Side-chain substitutions in a nanobody modelled against an AlpA family protein

A tyrosine on one helix of the target, an AlpA family phage regulatory protein from Endozoicomonas, lay at the centre of the site, surrounded by the nanobody's loops and framework. Structures and outcomes were all computed, not measured, with each effect resting on a model's assessment of the predicted interface.

Target sequence: MNTEKQLWSIKRIADFLDLSVNYTRNVIVKQANFPEPRFSIIEVNGKKQKSKPRWIDTEISEWVSQEYCSQSEMEERQPAKRGRKRKVSDKLRI

Starting nanobody: QVQLVESGGSLVQPGGSLRLSCAASGRTSSLLVRGWFRQAPGKEREFVAAITILFGEENYADSAKGRFTLSRDNTKNTVYLQMNSLKPDDTAVYYCAALRFPGAGGNFVKQYYWGQGTQVTVSS

Predicted structure:
């Protein structure tokens, strides 16, 4: 049976992940391997502009599955003191 | 707090079948993916199979495809691994695992909840 994909807002993603909206907006959707957002062209006050970002629900579920299926031991990111986006701690590998 | 308890590990002959169970208890509403890893003596733990909770999407390691099947009973918060056509190379401790994202300190963190493991032995 064919199931239509649905577009999720940040709030819907946060609900799905059981996380705060702010954490989802600032951390989750900014992960390098997180699905790319989709935009529509909308009109606001007579001007065309991009809508708020939306994500395809099945792509998000697939991302969660990819995070599960990682073959390596989970590596901790370095503490936030460096403002880092890197998810690998070289010291844990030694 | 989440607890995962595996059961069903046993000694079986090559070509045999075995069904593993993983019961989840505690705060299970936030578990997004459940599945199985295994670890043979002297080897690293490796992925076997997983199922997503919302869409029921299944993923299998190449070594499991066509022989192992996931299923679940949501009323019991239990995931099953049906293992058929077992081979000596399938000998390992099988671990149930569930994924969550704890969301702490502005950093990306993912965690697995692990069971204690159940031994599967396939004697040649």
């Amino acid at each position: 049976m064919n199931t239509e994909k649905q577009l999720w807002s940040i709030k819907r993603i946060a609900d799905f992940l059981d996380l705060s909206v702010n954490y989802t907006r600032n951390v989750i959707v900014k992960q390098a391997n997180f699905p790319e957002p989709r935009f529509s062209i909308i009109e606001v006050n007579g001007k065309k502009q991009k809508s708020k970002p939306r994500w395809i629900d099945t792509e998000i579920s697939e991302w969660v599955s990819q995070e599960y299926c990682s073959q390596s031991e989970m590596e901790e990111r370095q503490p936030a003191k460096r403002g880092r986006k890197r998810k690998v701690s070289d010291k844990l590998r030694i | 707090q989440v607890q995962l308890v595996e059961s069903g590990g046993s000694l079986v002959q090559p070509g045999g079948s075995l069904r593993l169970s993983c019961a989840a208890s505690g705060r299970t509403s936030s578990l997004l993916v459940r599945g199985w890893f295994r670890q043979a003596p002297g080897k690293e733990r490796e992925f076997v199979a997983a199922i997503t909770i919302l869409f029921g999407e299944e993923n299998y390691a190449d070594s499991a495809k066509g022989r192992f099947t996931l299923s679940r009973d949501n009323t019991k918060n239990t995931v099953y691994l049906q293992m058929n056509s077992l081979k000596p190379d399938d000998t390992a401790v099988y671990y149930c695992a569930a994924l969550r994202f704890p969301g702490a300190g502005g950093n990306f963190v993912k965690q697995y909840y692990w069971g204690q493991g159940t031994q599967v032995t396939v004697s040649s």

Residues are numbered sequentially along each chain, not by an antibody scheme. The central tyrosine was target Tyr68, flanked by Val64 and Glu67. Every substitution was made in the nanobody and compared with the current lead, initially the starting design.

In the first step, Leu54 to Glu and Asn107 to Gln together ranked higher. In CDR2, Glu54 kept leucine's contact with target Phe16 but lost Trp8, which binder Phe55 picked up. In CDR3, Gln107 preserved a backbone hydrogen bond with target Tyr23. These small shifts did not clearly explain the gain. Both substitutions were carried forward.

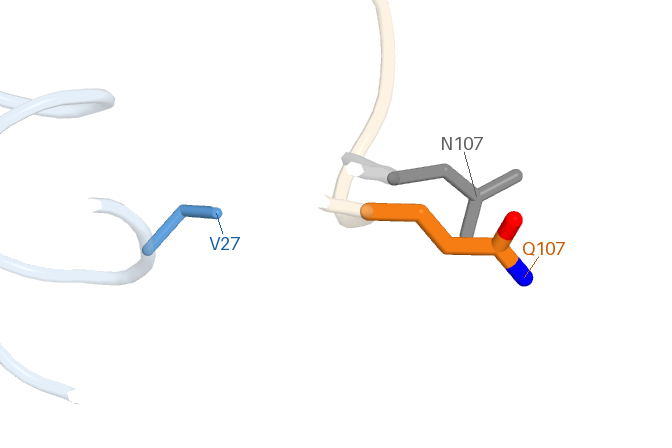
Asn107 to Gln near target Val27, with the old side chain gray, the new one orange and target residues blue. Throughout, dashed lines are the polar contacts of just the one model drawn; the text goes by what most predictions agree on, which may be fewer bonds.

Leu32 to Trp with Ala98 to Trp was predicted to be very harmful. Leu32 in CDR1 had rested against target Leu17 and Val64, while Ala98 only grazed Tyr68. No reliable binding pose emerged, perhaps because one or both indole rings lacked room.

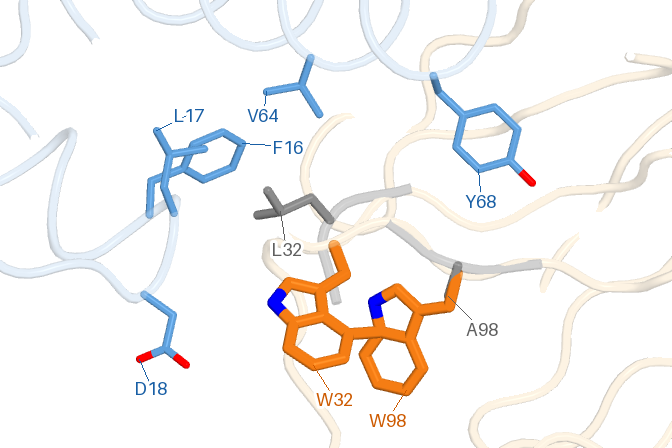
Leu32 to Trp and Ala98 to Trp, with target Leu17, Val64 and Tyr68.

Val33 to Ile with Gly106 to Trp ranked far lower, leaving the binder's placement uncertain. Val33 had lain against target Val64 and Tyr68, and Gly106 just reached Val27. Isoleucine might have crowded a snug contact, or tryptophan might have restricted CDR3.

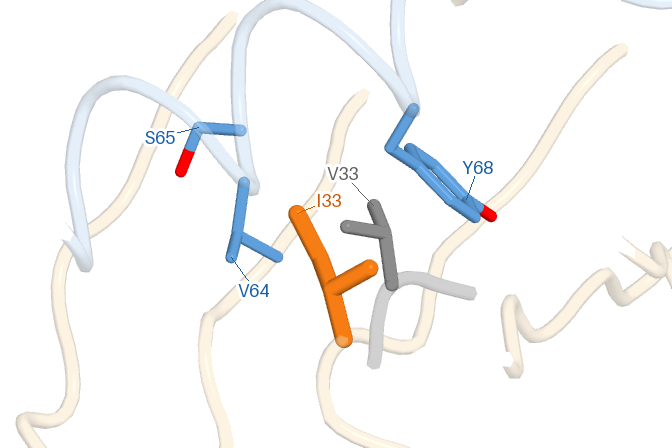
Val33 to Ile beside target Val64, Ser65 and Tyr68.

Gly35 to Ser and Ala97 to Tyr gave a much poorer predicted binder with no dependable pose. Both original residues had hydrogen-bonded to target Tyr68 through their backbones, an approach that larger side chains could plausibly obstruct.

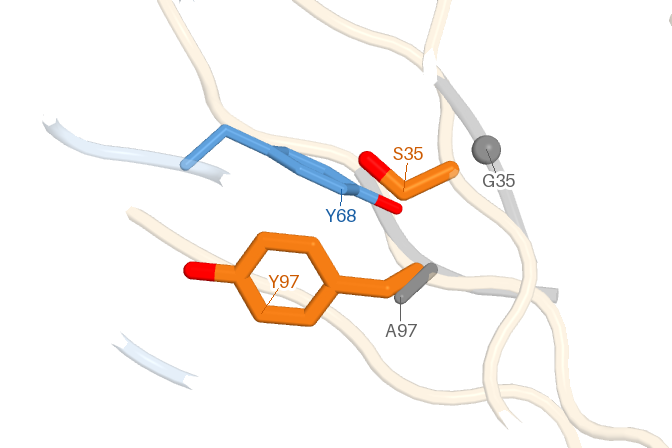
Gly35 to Ser and Ala97 to Tyr around target Tyr68.

The next step, Gly35 to Trp with Thr52 to Asn, also ranked far lower and could not be placed with confidence. Thr52 in CDR2 had only brushed target Ser61 and Ser65. Filling the space at Gly35, beside Tyr68, seemed the likelier cause, though it was not isolated.

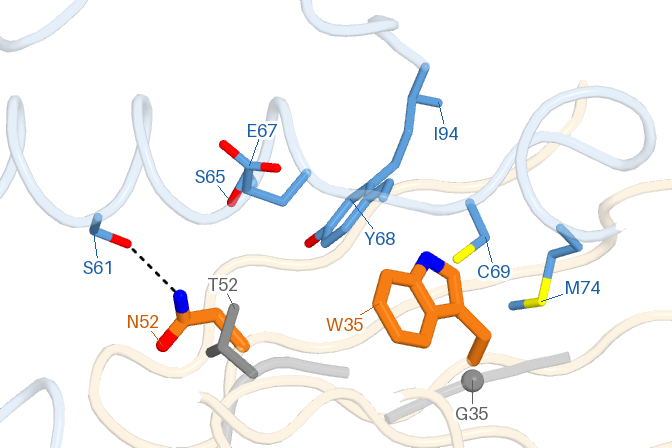
Gly35 to Trp and Thr52 to Asn, with target Ser61, Ser65 and Tyr68.

Phe101 to Gly with Phe108 to Trp was predicted to do severe harm, and no trustworthy complex formed. Phe101 had covered target Leu17, Leu19 and Trp63, a hydrophobic patch that glycine cannot fill. Phe108 had met target Ile28, Gln31, Trp63 and Glu67, where a larger ring might have fitted poorly.

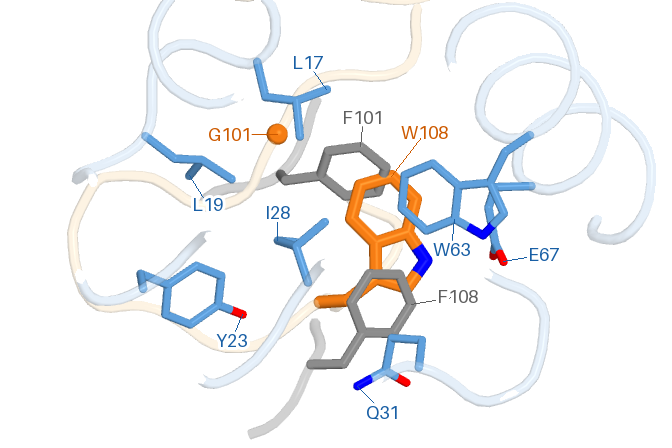
Phe101 to Gly and Phe108 to Trp near target Leu17, Leu19, Ile28 and Trp63.

Ser30 to Trp with Leu99 to Gln fell far below the current lead, without a settled pose. Ser30 had touched target Asp18, and Leu99 had packed against Glu67 and Tyr68. Bulk beside the aspartate or polarity beside the tyrosine ring could have been responsible.

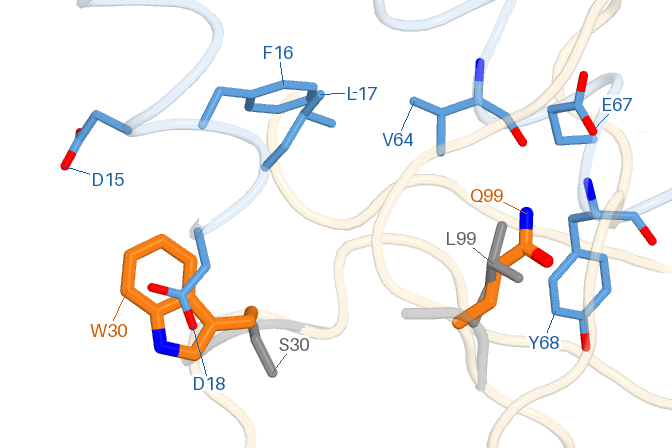
Ser30 to Trp and Leu99 to Gln, with target Asp18, Glu67 and Tyr68.

Leu32 to Met with Ala97 to Ser likewise ranked much lower, and the model could not position the binder reliably. The earlier contacts, with target Leu17 and Val64 and with Tyr68 respectively, offered no clear reason why such mild substitutions cost so much.

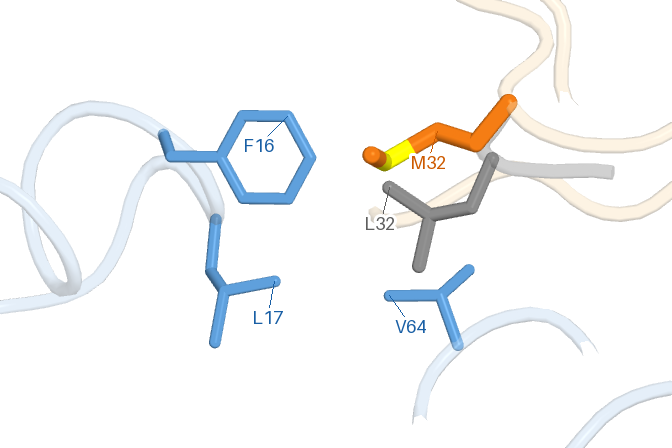
Leu32 to Met beside target Phe16, Leu17 and Val64.

Phe55 to Tyr with Lys110 to Gln made a far poorer predicted binder of uncertain orientation. Phe55 had contacted target Trp8, Asp57 and Ser61. Lys110 in CDR3 had formed a salt bridge with target Glu67 and hydrogen bonds to its backbone and to Ser70. Neutral glutamine cannot form that bridge, although the added tyrosine hydroxyl might also have mattered.

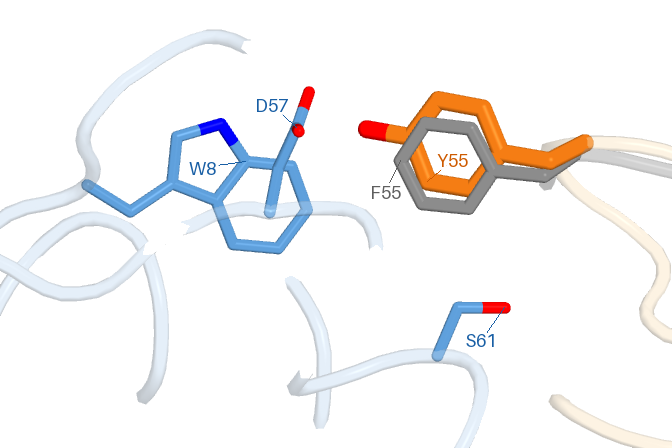
Phe55 to Tyr among target Trp8, Asp57 and Ser61.

Ser30 to Arg with Tyr112 to Lys was predicted to be strongly harmful. Arginine might in principle have paired with target Asp18, but no credible pose showed this. Tyr112 in CDR3 had packed against target Tyr68 and Gln71 and hydrogen-bonded to the backbone of Glu67 and Tyr68, so losing its ring was a plausible cause.

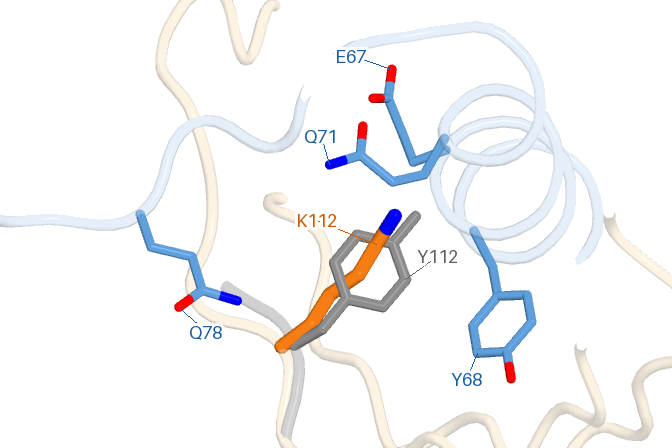
Tyr112 to Lys near target Glu67, Tyr68 and Gln71.

Thr52 to Tyr, paired with Tyr112 to Lys, ranked far lower too, with the interface unresolved. The recurrence cast suspicion on lysine at 112, but a large ring near target Ser61 and Ser65 could have been damaging in itself.

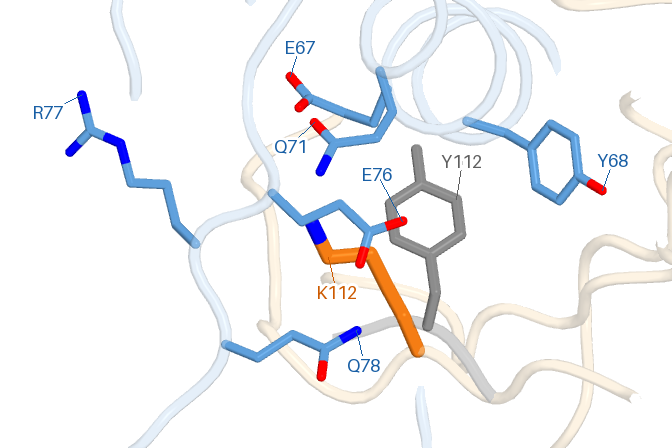
Tyr112 to Lys with target Glu67, Tyr68, Gln71 and Arg77.

Arg34 to Trp alone produced a much poorer predicted binder and no convincing pose. This CDR1 arginine had scarcely contacted target Tyr68, so direct contacts did not explain the loss. It might have supported the nanobody's own structure.

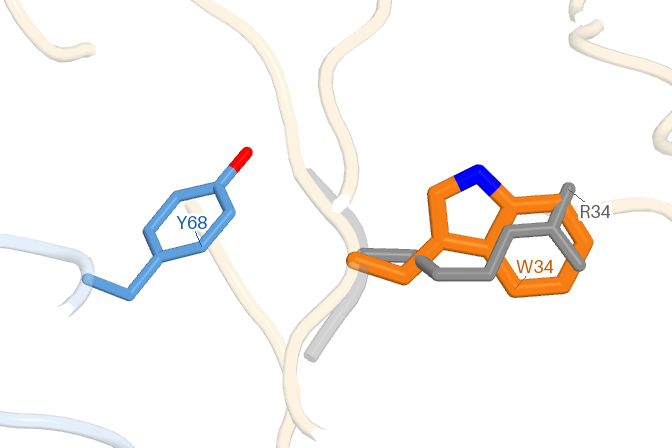
Arg34 to Trp near target Tyr68.

Phe55 to Pro, another single substitution, was predicted to be very harmful and left the pose in doubt. Proline removed the ring that had met target Trp8, Asp57 and Ser61, and it might also have distorted the CDR2 backbone.

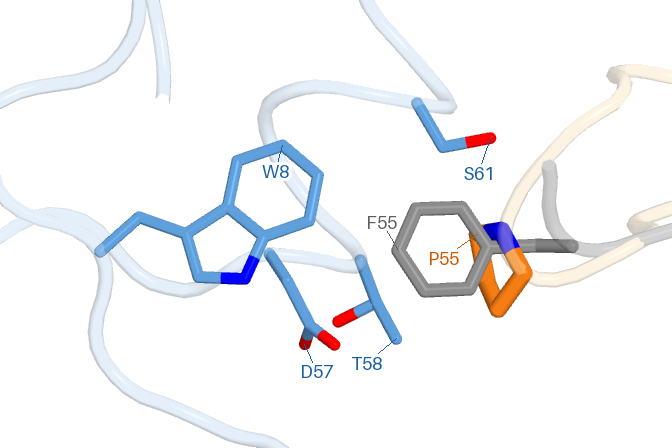
Phe55 to Pro beside target Trp8, Asp57 and Ser61.

Gly103 to Leu with Tyr112 to Ser ranked far lower, again without a reliable arrangement. Gly103 had skimmed target Leu19 and Tyr23, and leucine might have crowded or stiffened CDR3 there. Serine, like lysine, offered no ring to target Tyr68.

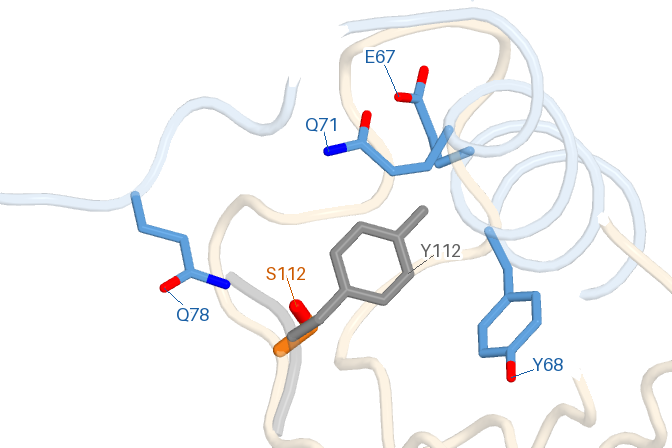
Tyr112 to Ser near target Glu67, Tyr68 and Gln71.

Phe108 to Leu with Tyr112 to Phe was predicted to be helpful. Leu108 kept target Gln31 but gave up Ile28, Trp63 and Glu67. Phe112 lost the tyrosine's hydrogen bonds and its Gln71 contact, yet stayed against target Tyr68 and reached Met74. This suggested that the ring mattered more than the hydroxyl at 112, though neither substitution could be credited separately. The variant became the current lead.

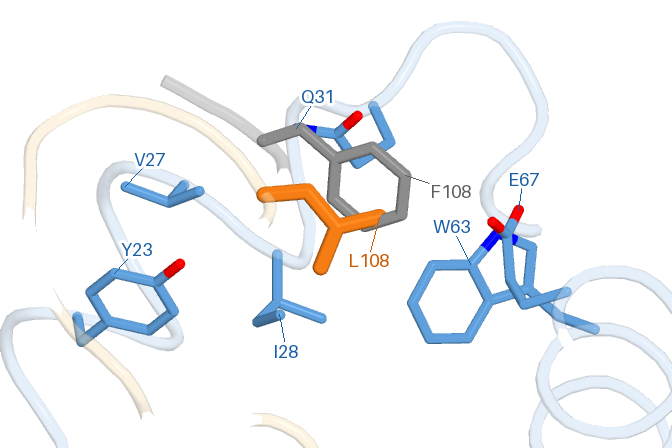
Phe108 to Leu near target Ile28, Gln31, Trp63 and Glu67.

Thr52 to Val gave a better predicted binder and was retained. In the current lead, Thr52 had hydrogen-bonded to target Ser61, whereas valine packed against Val64 and Ser65. Because valine keeps threonine's shape with a methyl in place of the hydroxyl, compact nonpolar packing appeared to be worth more here than the hydrogen bond.

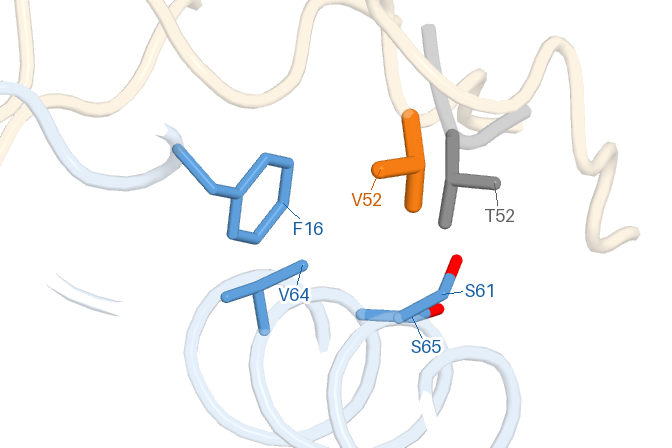
Thr52 to Val beside target Ser61, Val64 and Ser65.

Val52 to Asn with Phe55 to Met ranked far lower and yielded no secure pose. Asparagine made position 52 polar again, while methionine removed a ring that by then contacted target Phe16 as well as Trp8, Asp57 and Ser61. Either could have caused the drop.

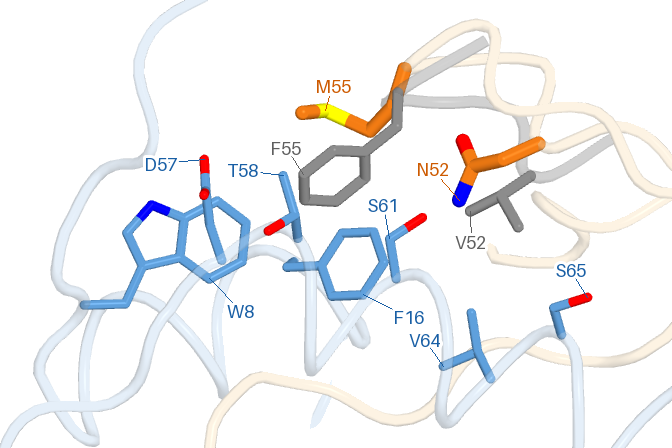
Val52 to Asn and Phe55 to Met, with target Trp8, Phe16, Ser61 and Val64.

Val33 to Tyr with Glu57 to Gln was predicted to be highly harmful, leaving the complex poorly defined. Glu57 in CDR2 had hydrogen-bonded to target Ser61 while lying near the like-charged Glu62. Any relief of that repulsion was outweighed, possibly by tyrosine crowding target Val64 and Tyr68.

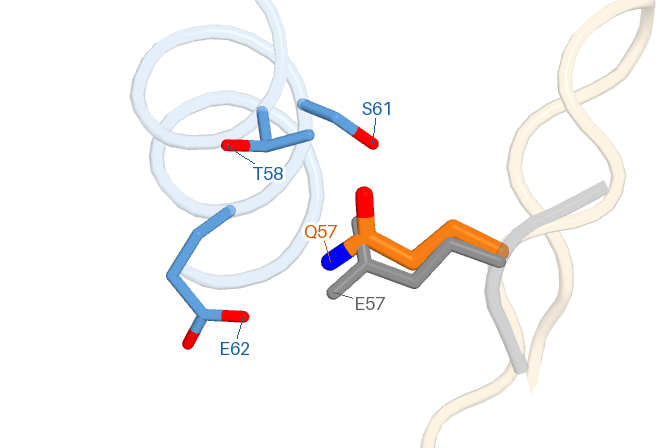
Glu57 to Gln near target Thr58, Ser61 and Glu62.

The best design carried Thr52 to Val, Leu54 to Glu, Asn107 to Gln, Phe108 to Leu and Tyr112 to Phe, and it ranked far higher than the start. In its confidently predicted interface, Glu54 formed a salt bridge with target Arg12, Leu108 reached Trp63 and Phe112 lay against Tyr68 and Gln71.

Final nanobody: QVQLVESGGSLVQPGGSLRLSCAASGRTSSLLVRGWFRQAPGKEREFVAAIVIEFGEENYADSAKGRFTLSRDNTKNTVYLQMNSLKPDDTAVYYCAALRFPGAGGQLVKQFYWGQGTQVTVSS

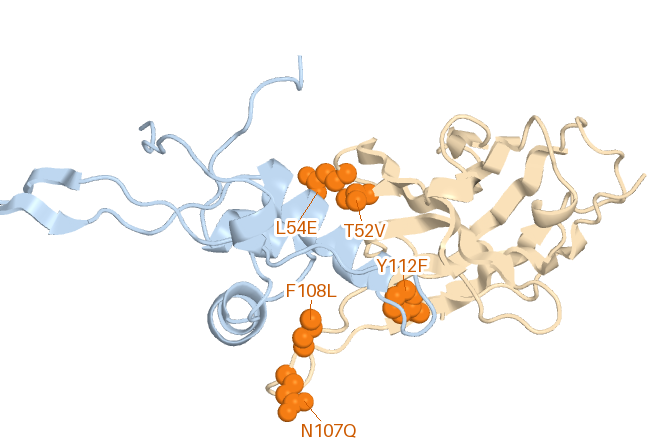
The whole final complex, with the target pale blue, the binder pale orange and side chains that differ from the start as orange spheres.

The predictions favored enclosing target Tyr68 with small residues at binder positions 35 and 97, aliphatic ones at 33 and 99, and aromatic rings at 37, 47 and 112. They favored hydrophobic cover from binder Leu32 and Phe101 over the patch around target Leu17, from Phe55 at Trp8 and Phe16, and from a compact Val52 at Val64. Charges were paired in binder Lys110 with target Glu67 and binder Glu54 with target Arg12. They disfavored tryptophan at 34, proline at 55 and, less certainly because those substitutions came in pairs, added bulk around Tyr68, removal of the rings at 101 and 112, and loss of the charge at 110.